# A nanobody against a UPF0033 domain

The surface this nanobody covers combines helix, strand and loop, with hydrophobic side chains flanked by polar and charged ones. It belongs to a UPF0033 domain-containing protein from unclassified Desulfobacteraceae. All structures and binding outcomes here are computed, not measured.

Target: MLQKNIHHLDIRGAIAPITFLQVNRAFREMKHGEILEIQGDDADTRQDIFQVMNMFHYQIVGIEDRKTFFRICLKKR

Starting nanobody: EVQLVESGGGTVQPGGSLRLSCEVSGTFFSILNSGWDRQAPGKQRELVATINGGGSTLYADSVKGRFAISRDKDKNTVYLEMNNLKPEDTAVYYCDVDVINRRTGEFSNSWGQGTQVTVSS

The predicted pose of the binder on its target:
């Protein structure tokens, strides 16, 4: 089985619209089947990810919650 | 946490039709992305169809023109219309939804337990 490329994006501390642009750009540049791992830290970051998710075909394949951040893994379809 | 109830599977002859339904229930949730995967015996799980938050659809090549995904936002239900069914479509079909909790902002992914579709002569 070929190992999928995993892309990492840390947007903790970033603010809109920069967070939206970073997530959007990262996802657009990925190939189908690749995974984007996003680290965020607050409600504004979650909202920006949500806005991007509405525009692409993806699957959530991982979610972690920690006291100081969260991590979400999106597989591009 | 959401719950998924899949229905509409069964046994049909080649050329037949089935409609799968996936009703999503829970509190404080919105569906972000939904779709159907399938797994035939001895094969890997594969994408069948998805519909995103904006209403755009994506299909596997093997089902294009025969299957149609749709959703009813008022009923939180995702449908897969399967027409001109072939023996190769025999598989367990799984509903997959990505949701956000409107109260907490937390994301989650939920899978159904699967519904069997069998196409036999």
């Amino acid at each position: 089985m070929l190992q999928k490329n995993i892309h990492h994006l840390d947007i903790r501390g970033a603010i809109a619209p920069i967070t939206f642009l970073q997530v959007n750009r990262a996802f657009r540049e990925m190939k189908h089947g690749e995974i984007l791992e996003i680290q965020g830290d607050d409600a504004d970051t979650r909202q920006d990810i949500f806005q991007v998710m509405n525009m692409f075909h993806y699957q959530i394949v991982g979610i972690e919650d920690r006291k100081t951040f969260f991590r979400i893994c999106l597989k591009k379809r | 946490e959401v719950q998924l109830v899949e229905s509409g599977g069964g046994t049909v002859q080649p050329g037949g039709s089935l409609r799968l339904s996936c009703e999503v229930s829970g509190t404080f949730f919105s569906i972000l992305n939904s779709g159907w995967d399938r797994q035939a015996p001895g094969k890997q799980r594969e994408l069948v169809a998805t519909i995103n938050g904006g209403g755009s659809t994506l299909y596997a090549d093997s089902v294009k023109g025969r299957f149609a995904i749709s959703r009813d936002k008022d009923k939180n239900t995702v449908y897969l219309e399967m027409n001109n069914l072939k023996p190769e479509d025999t598989a367990v079909y799984y509903c997959d939804v990505d949701v956000i909790n409107r109260r907490t902002g937390e994301f989650s992914n939920s899978w159904g337990q699967g519904t069997q579709v069998t196409v036999s002569s």

Numbering runs sequentially along each chain, not by an antibody scheme. Each mutant is built from and compared with the working design, the best so far.

## 1. N52D and G54D

Q: In CDR2, N52 touches target H57 and hydrogen-bonds to the backbone of target F56, while G54 bonds backbone to backbone with target N54. Would the N52D/G54D mutant be predicted to bind less well?

A: Yes, less well. No reliable pose emerges. Negative charges may suit these backbone contacts poorly, or the turn may need glycine.

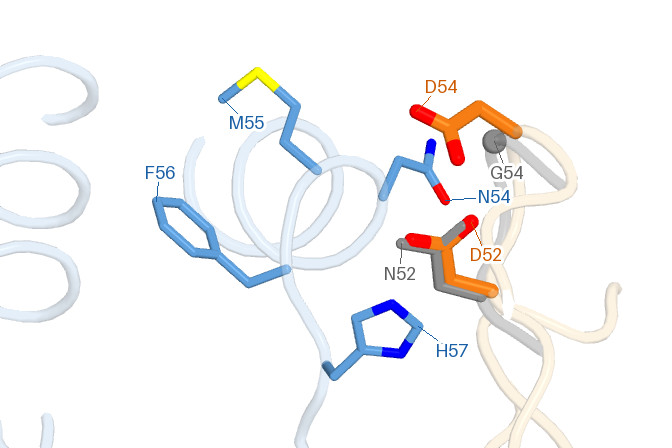
N52D and G54D overlaid on the earlier pose near target N54 and H57, with old side chains gray, new ones orange and target residues blue. Here and below, any dashes link polar atoms that lie close in one sampled model; only those that persist from model to model count as bonds in the text.

## 2. N109V

Q: N109 in CDR3 rests against target I60. Is N109V worth pursuing?

A: Not for predicted binding, which is about unchanged, so N109 stays. Valine also touches I60, suggesting some tolerance here, although binder D98 loses its hydrogen bond to that residue's backbone.

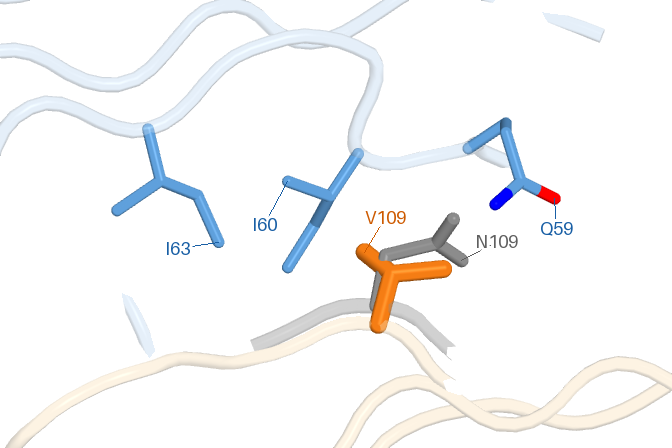
N109V beside target Q59, I60 and I63.

## 3. N33F and N52L

Q: N33 in CDR1 touches target Y58 and bonds to its backbone, and N52 bonds to the backbone of target F56. How does N33F with N52L affect modelled binding?

A: The mutant probably underperforms the working design. Its placement is uncertain. Neither new side chain can hydrogen-bond, a plausible cost at both positions.

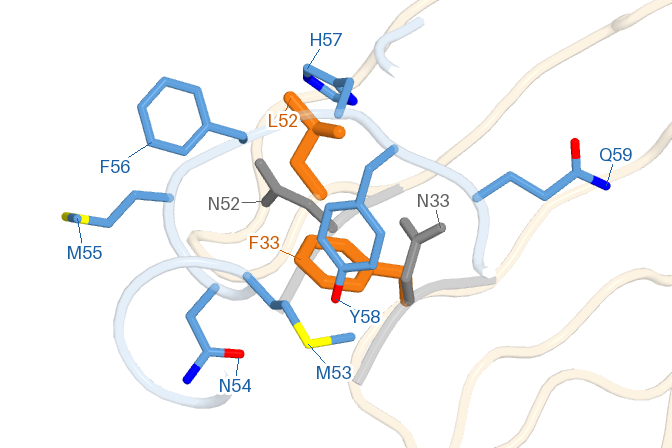
N33F and N52L overlaid on the earlier pose near target F56, H57 and Y58.

## 4. D96R

Q: D96 in CDR3 forms a salt bridge with target R77. Does D96R outperform the working design in predicted binding?

A: No, it underperforms. No dependable complex is found, perhaps because a long, positive side chain repels R77.

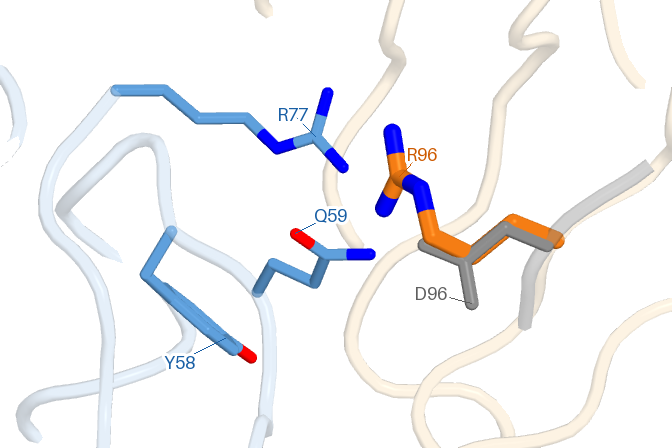
D96R overlaid on the earlier pose near target Q59 and R77.

## 5. G105D and F107D

Q: In CDR3, the G105 backbone bonds to target R46, and F107 lies against target R46, I49 and I72. Would G105D with F107D be expected to weaken binding?

A: Yes, it would. The mutant has no convincing pose. Burying charge among isoleucines is probably costly, though losing glycine could also matter.

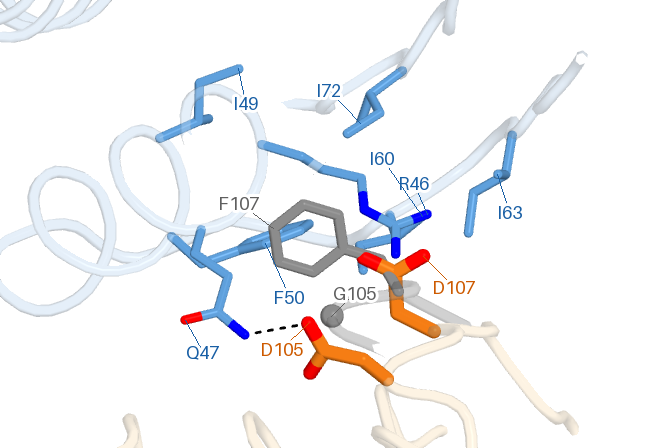
G105D and F107D near target R46, I49 and I72.

## 6. L32Y

Q: L32 in CDR1 leans on F50 of the target's helix. Is L32Y worth pursuing?

A: No, it is predicted to bind worse. Its position on the target is unresolved. Tyrosine may be too bulky or polar beside F50.

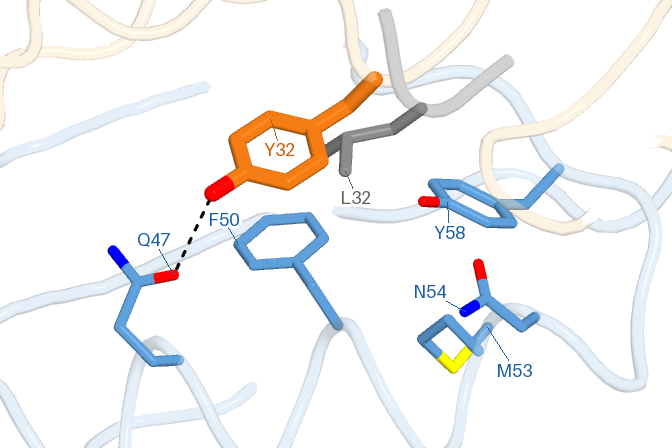
L32Y near target F50, M53 and N54.

## 7. F107V

Q: The ring of binder F107 meets target R46, I49 and I72. How does F107V affect modelled binding?

A: It probably outperforms the working design by a wide margin and is carried forward. Valine touches target F50, I60, I63 and I72, so a compact, branched group seems to fit between helix and strands better than a ring. Elsewhere, binder N52 gains a bond to the backbone of target N54, N33 shifts its bond from the backbone of target Y58 to the side chain, and I100 leaves target F50.

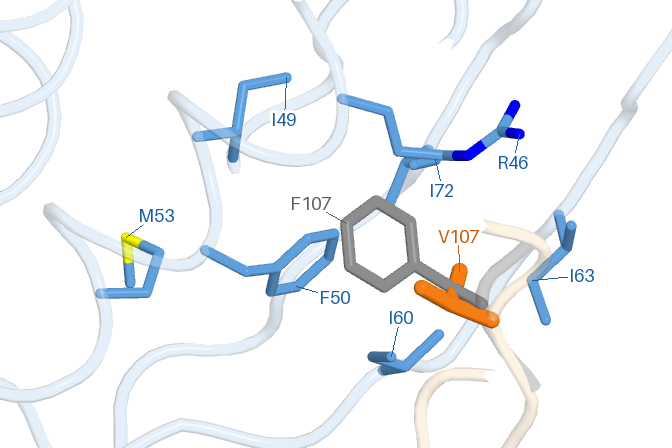
F107V among target F50, I60, I63 and I72.

## 8. D96N

Q: In the new working design, D96 hydrogen-bonds to target Q59. Does D96N outperform that design in predicted binding?

A: Yes, it does, and it is kept. Asparagine makes the same bond, so the contacts do not explain the gain. With aspartate no longer bridging to target R77, a neutral group of similar size may be cheaper to bury.

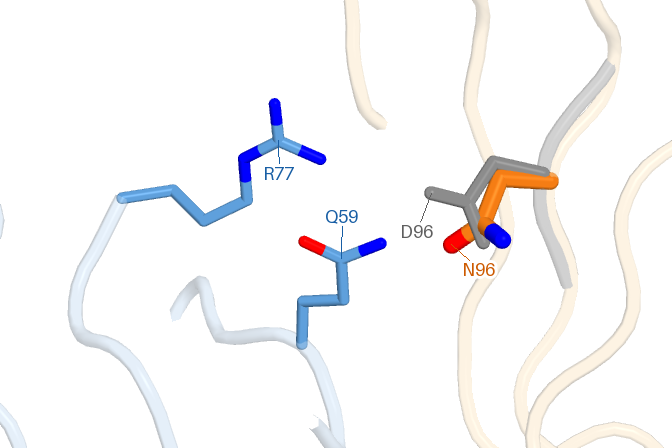
D96N near target Q59 and R77.

## 9. T50E and L58M

Q: In CDR2, T50 hydrogen-bonds to target H57, and L58 touches target H57 and R77. Would the T50E/L58M mutant be predicted to bind less well?

A: Yes, less well. Both positions keep their contacts, and E50 adds a salt bridge to R77. However, binder D37 loses its own bridge to R77, and N96 and D98 lose hydrogen bonds. Glutamate may simply displace an existing partner, though the substitutions cannot be judged separately.

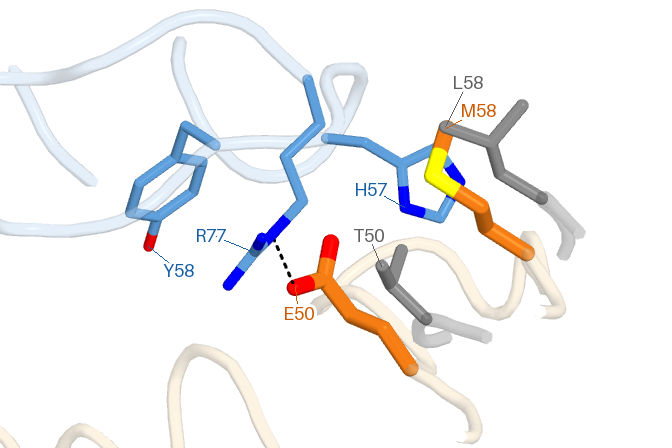
T50E and L58M near target H57 and R77.

## 10. D98L

Q: D98 in CDR3 touches target Q59 and I60 and bonds to the I60 backbone. Is D98L worth pursuing?

A: No, predicted binding is far worse. No credible pose remains. Leucine cannot hydrogen-bond and may leave the target strand's backbone without a partner.

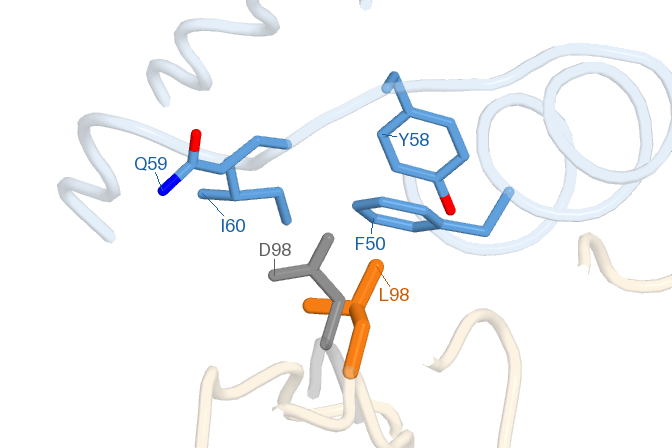
D98L near target Y58, Q59 and I60.

## 11. L58F

Q: Binder L58 spans target H57 and R77. How does L58F affect modelled binding?

A: It probably underperforms the working design. Phenylalanine keeps H57 but loses R77, suggesting that a flat ring fits this spot less well.

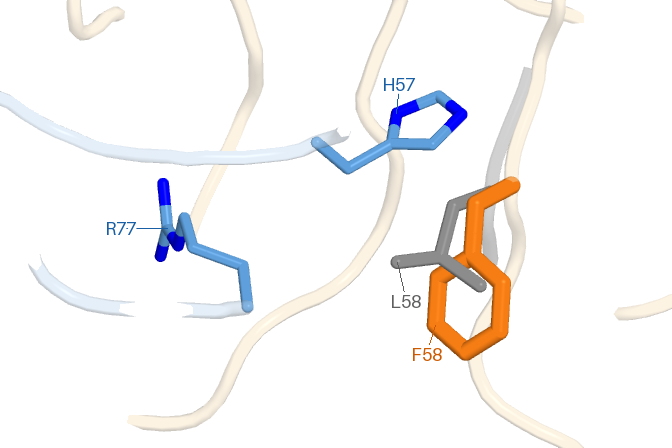
L58F beside target H57 and R77.

## 12. D98N

Q: Binder D98 meets target Q59 and bonds to the backbone of I60. Does D98N outperform the working design in predicted binding?

A: No, it underperforms. Asparagine still touches I60 but gives up the bond and the Q59 contact, and binder N96 loses its bond to Q59. A carboxylate is probably the better acceptor for this backbone.

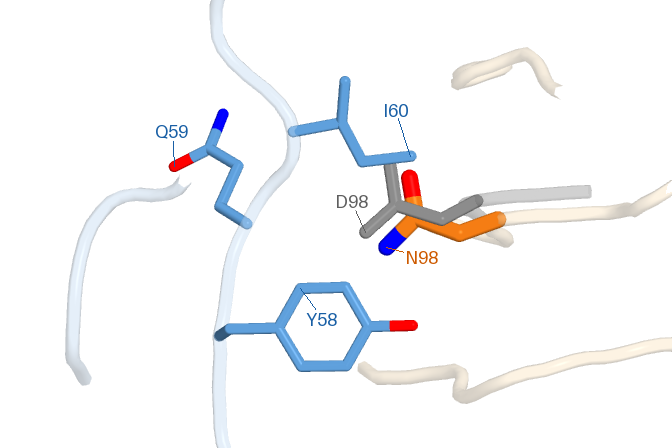
D98N near target Y58, Q59 and I60.

## 13. N52Q and E106Y

Q: N52 touches target H57 and bonds to the backbone of target M55 and F56, while E106 in CDR3 sits near the like-charged target D65. Would N52Q with E106Y be expected to weaken binding?

A: Yes, greatly. Q52 loses the M55 bond but adds one to H57 and touches F56 and Y58. Y106 removes the charge conflict and contacts target R46 and D65, while binder L58 loses target R77. These contacts do not explain so large a drop, and either substitution could be responsible.

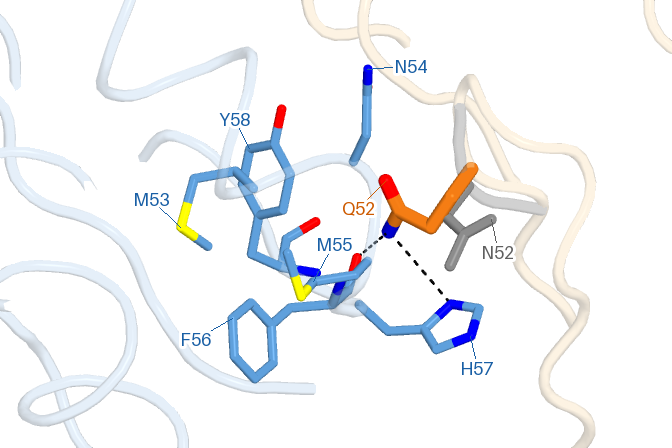
N52Q near target M55, F56, H57 and Y58.

## 14. D98Y

Q: Binder D98 lies along target Q59 and I60, bonded to the backbone. Is D98Y worth pursuing?

A: No, it is predicted to bind far worse. The mutant cannot be placed reliably. A large ring probably crowds the strand without replacing the carboxylate.

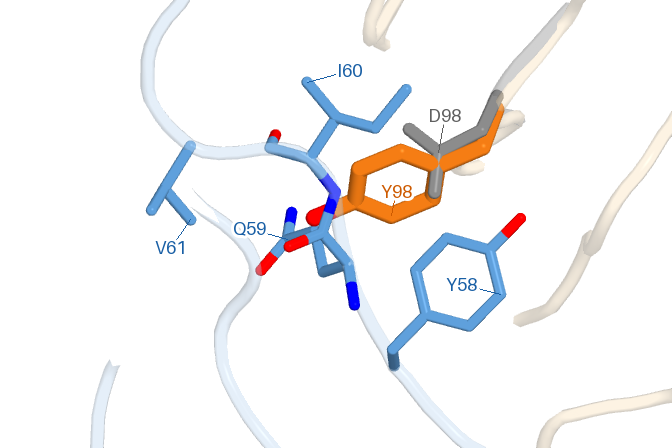
D98Y overlaid on the earlier pose near target Q59 and I60.

## 15. V107L

Q: Binder V107 now nestles among target R46, F50, I60, I63 and I72. How does V107L affect modelled binding?

A: It probably underperforms the working design. Leucine loses I63, and binder T104 loses its backbone bond to R46. Like phenylalanine, leucine may be too large for the loop to sit closely.

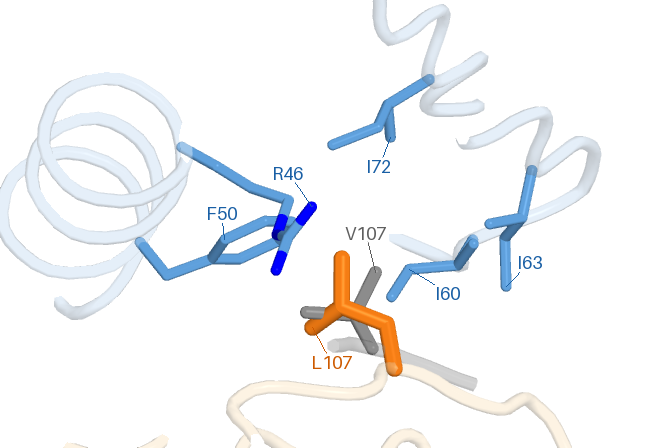
V107L among target R46, F50, I60, I63 and I72.

## 16. N33H and I51L

Q: N33 touches and hydrogen-bonds to target Y58, while I51 in CDR2 makes no lasting target contact. Does N33H with I51L outperform the working design in predicted binding?

A: Yes, it does, and both are kept. H33 lies against target H57 and Y58 and bonds to the Y58 backbone, while L51 only grazes H57. Binder N52 and D98 gain contact with target N54 and Y58 respectively, and N96 loses its bond to target Q59. Histidine may help by offering a ring that, unlike phenylalanine's, can hydrogen-bond, but neither substitution is tested alone.

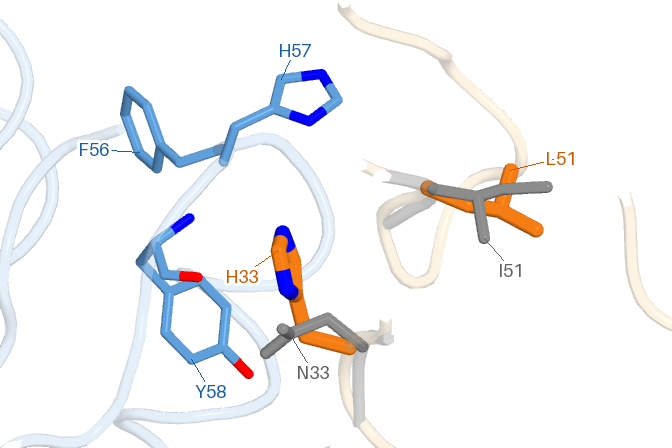
N33H and I51L near target F56, H57 and Y58.

## What this target wants from a binder

The best design carries N33H, I51L, D96N and F107V. It has a confidently modelled interface and is predicted to bind far better than the start.

Final nanobody: EVQLVESGGGTVQPGGSLRLSCEVSGTFFSILHSGWDRQAPGKQRELVATLNGGGSTLYADSVKGRFAISRDKDKNTVYLEMNNLKPEDTAVYYCNVDVINRRTGEVSNSWGQGTQVTVSS

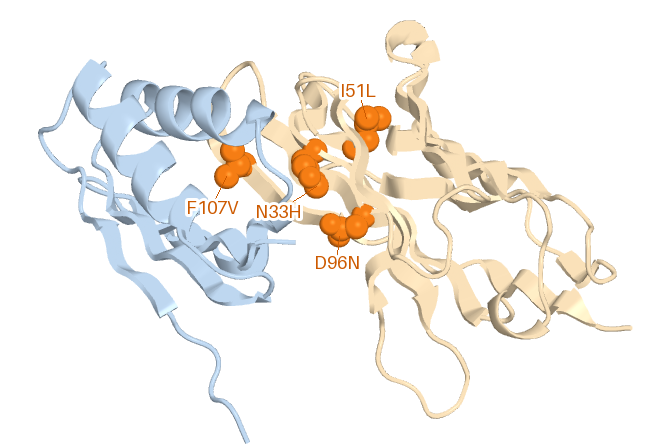
The final complex, with the target pale blue, the binder pale orange and changed side chains as orange spheres.

The predictions favor a small, branched hydrophobic residue at binder position 107, among target F50, I60, I63 and I72. Along the target's strand, they favor aspartate at 98 for the I60 backbone and neutral asparagine at 96 beside Q59. Leucine is preferred to an aromatic residue at 32, against target F50, and at 58, against target H57.

Evidence from paired substitutions is less certain. It supports histidine at 33 together with leucine at 51, and keeping N52 and G54 against the backbone around target N54. The final model also retains binder D37's salt bridge with target R77 and backbone bonds from T104 and G105 to target R46.

The predictions argue against larger side chains at 107, arginine at 96 and any tested replacement of D98. An added salt bridge or extra contacts do not by themselves mean better predicted binding.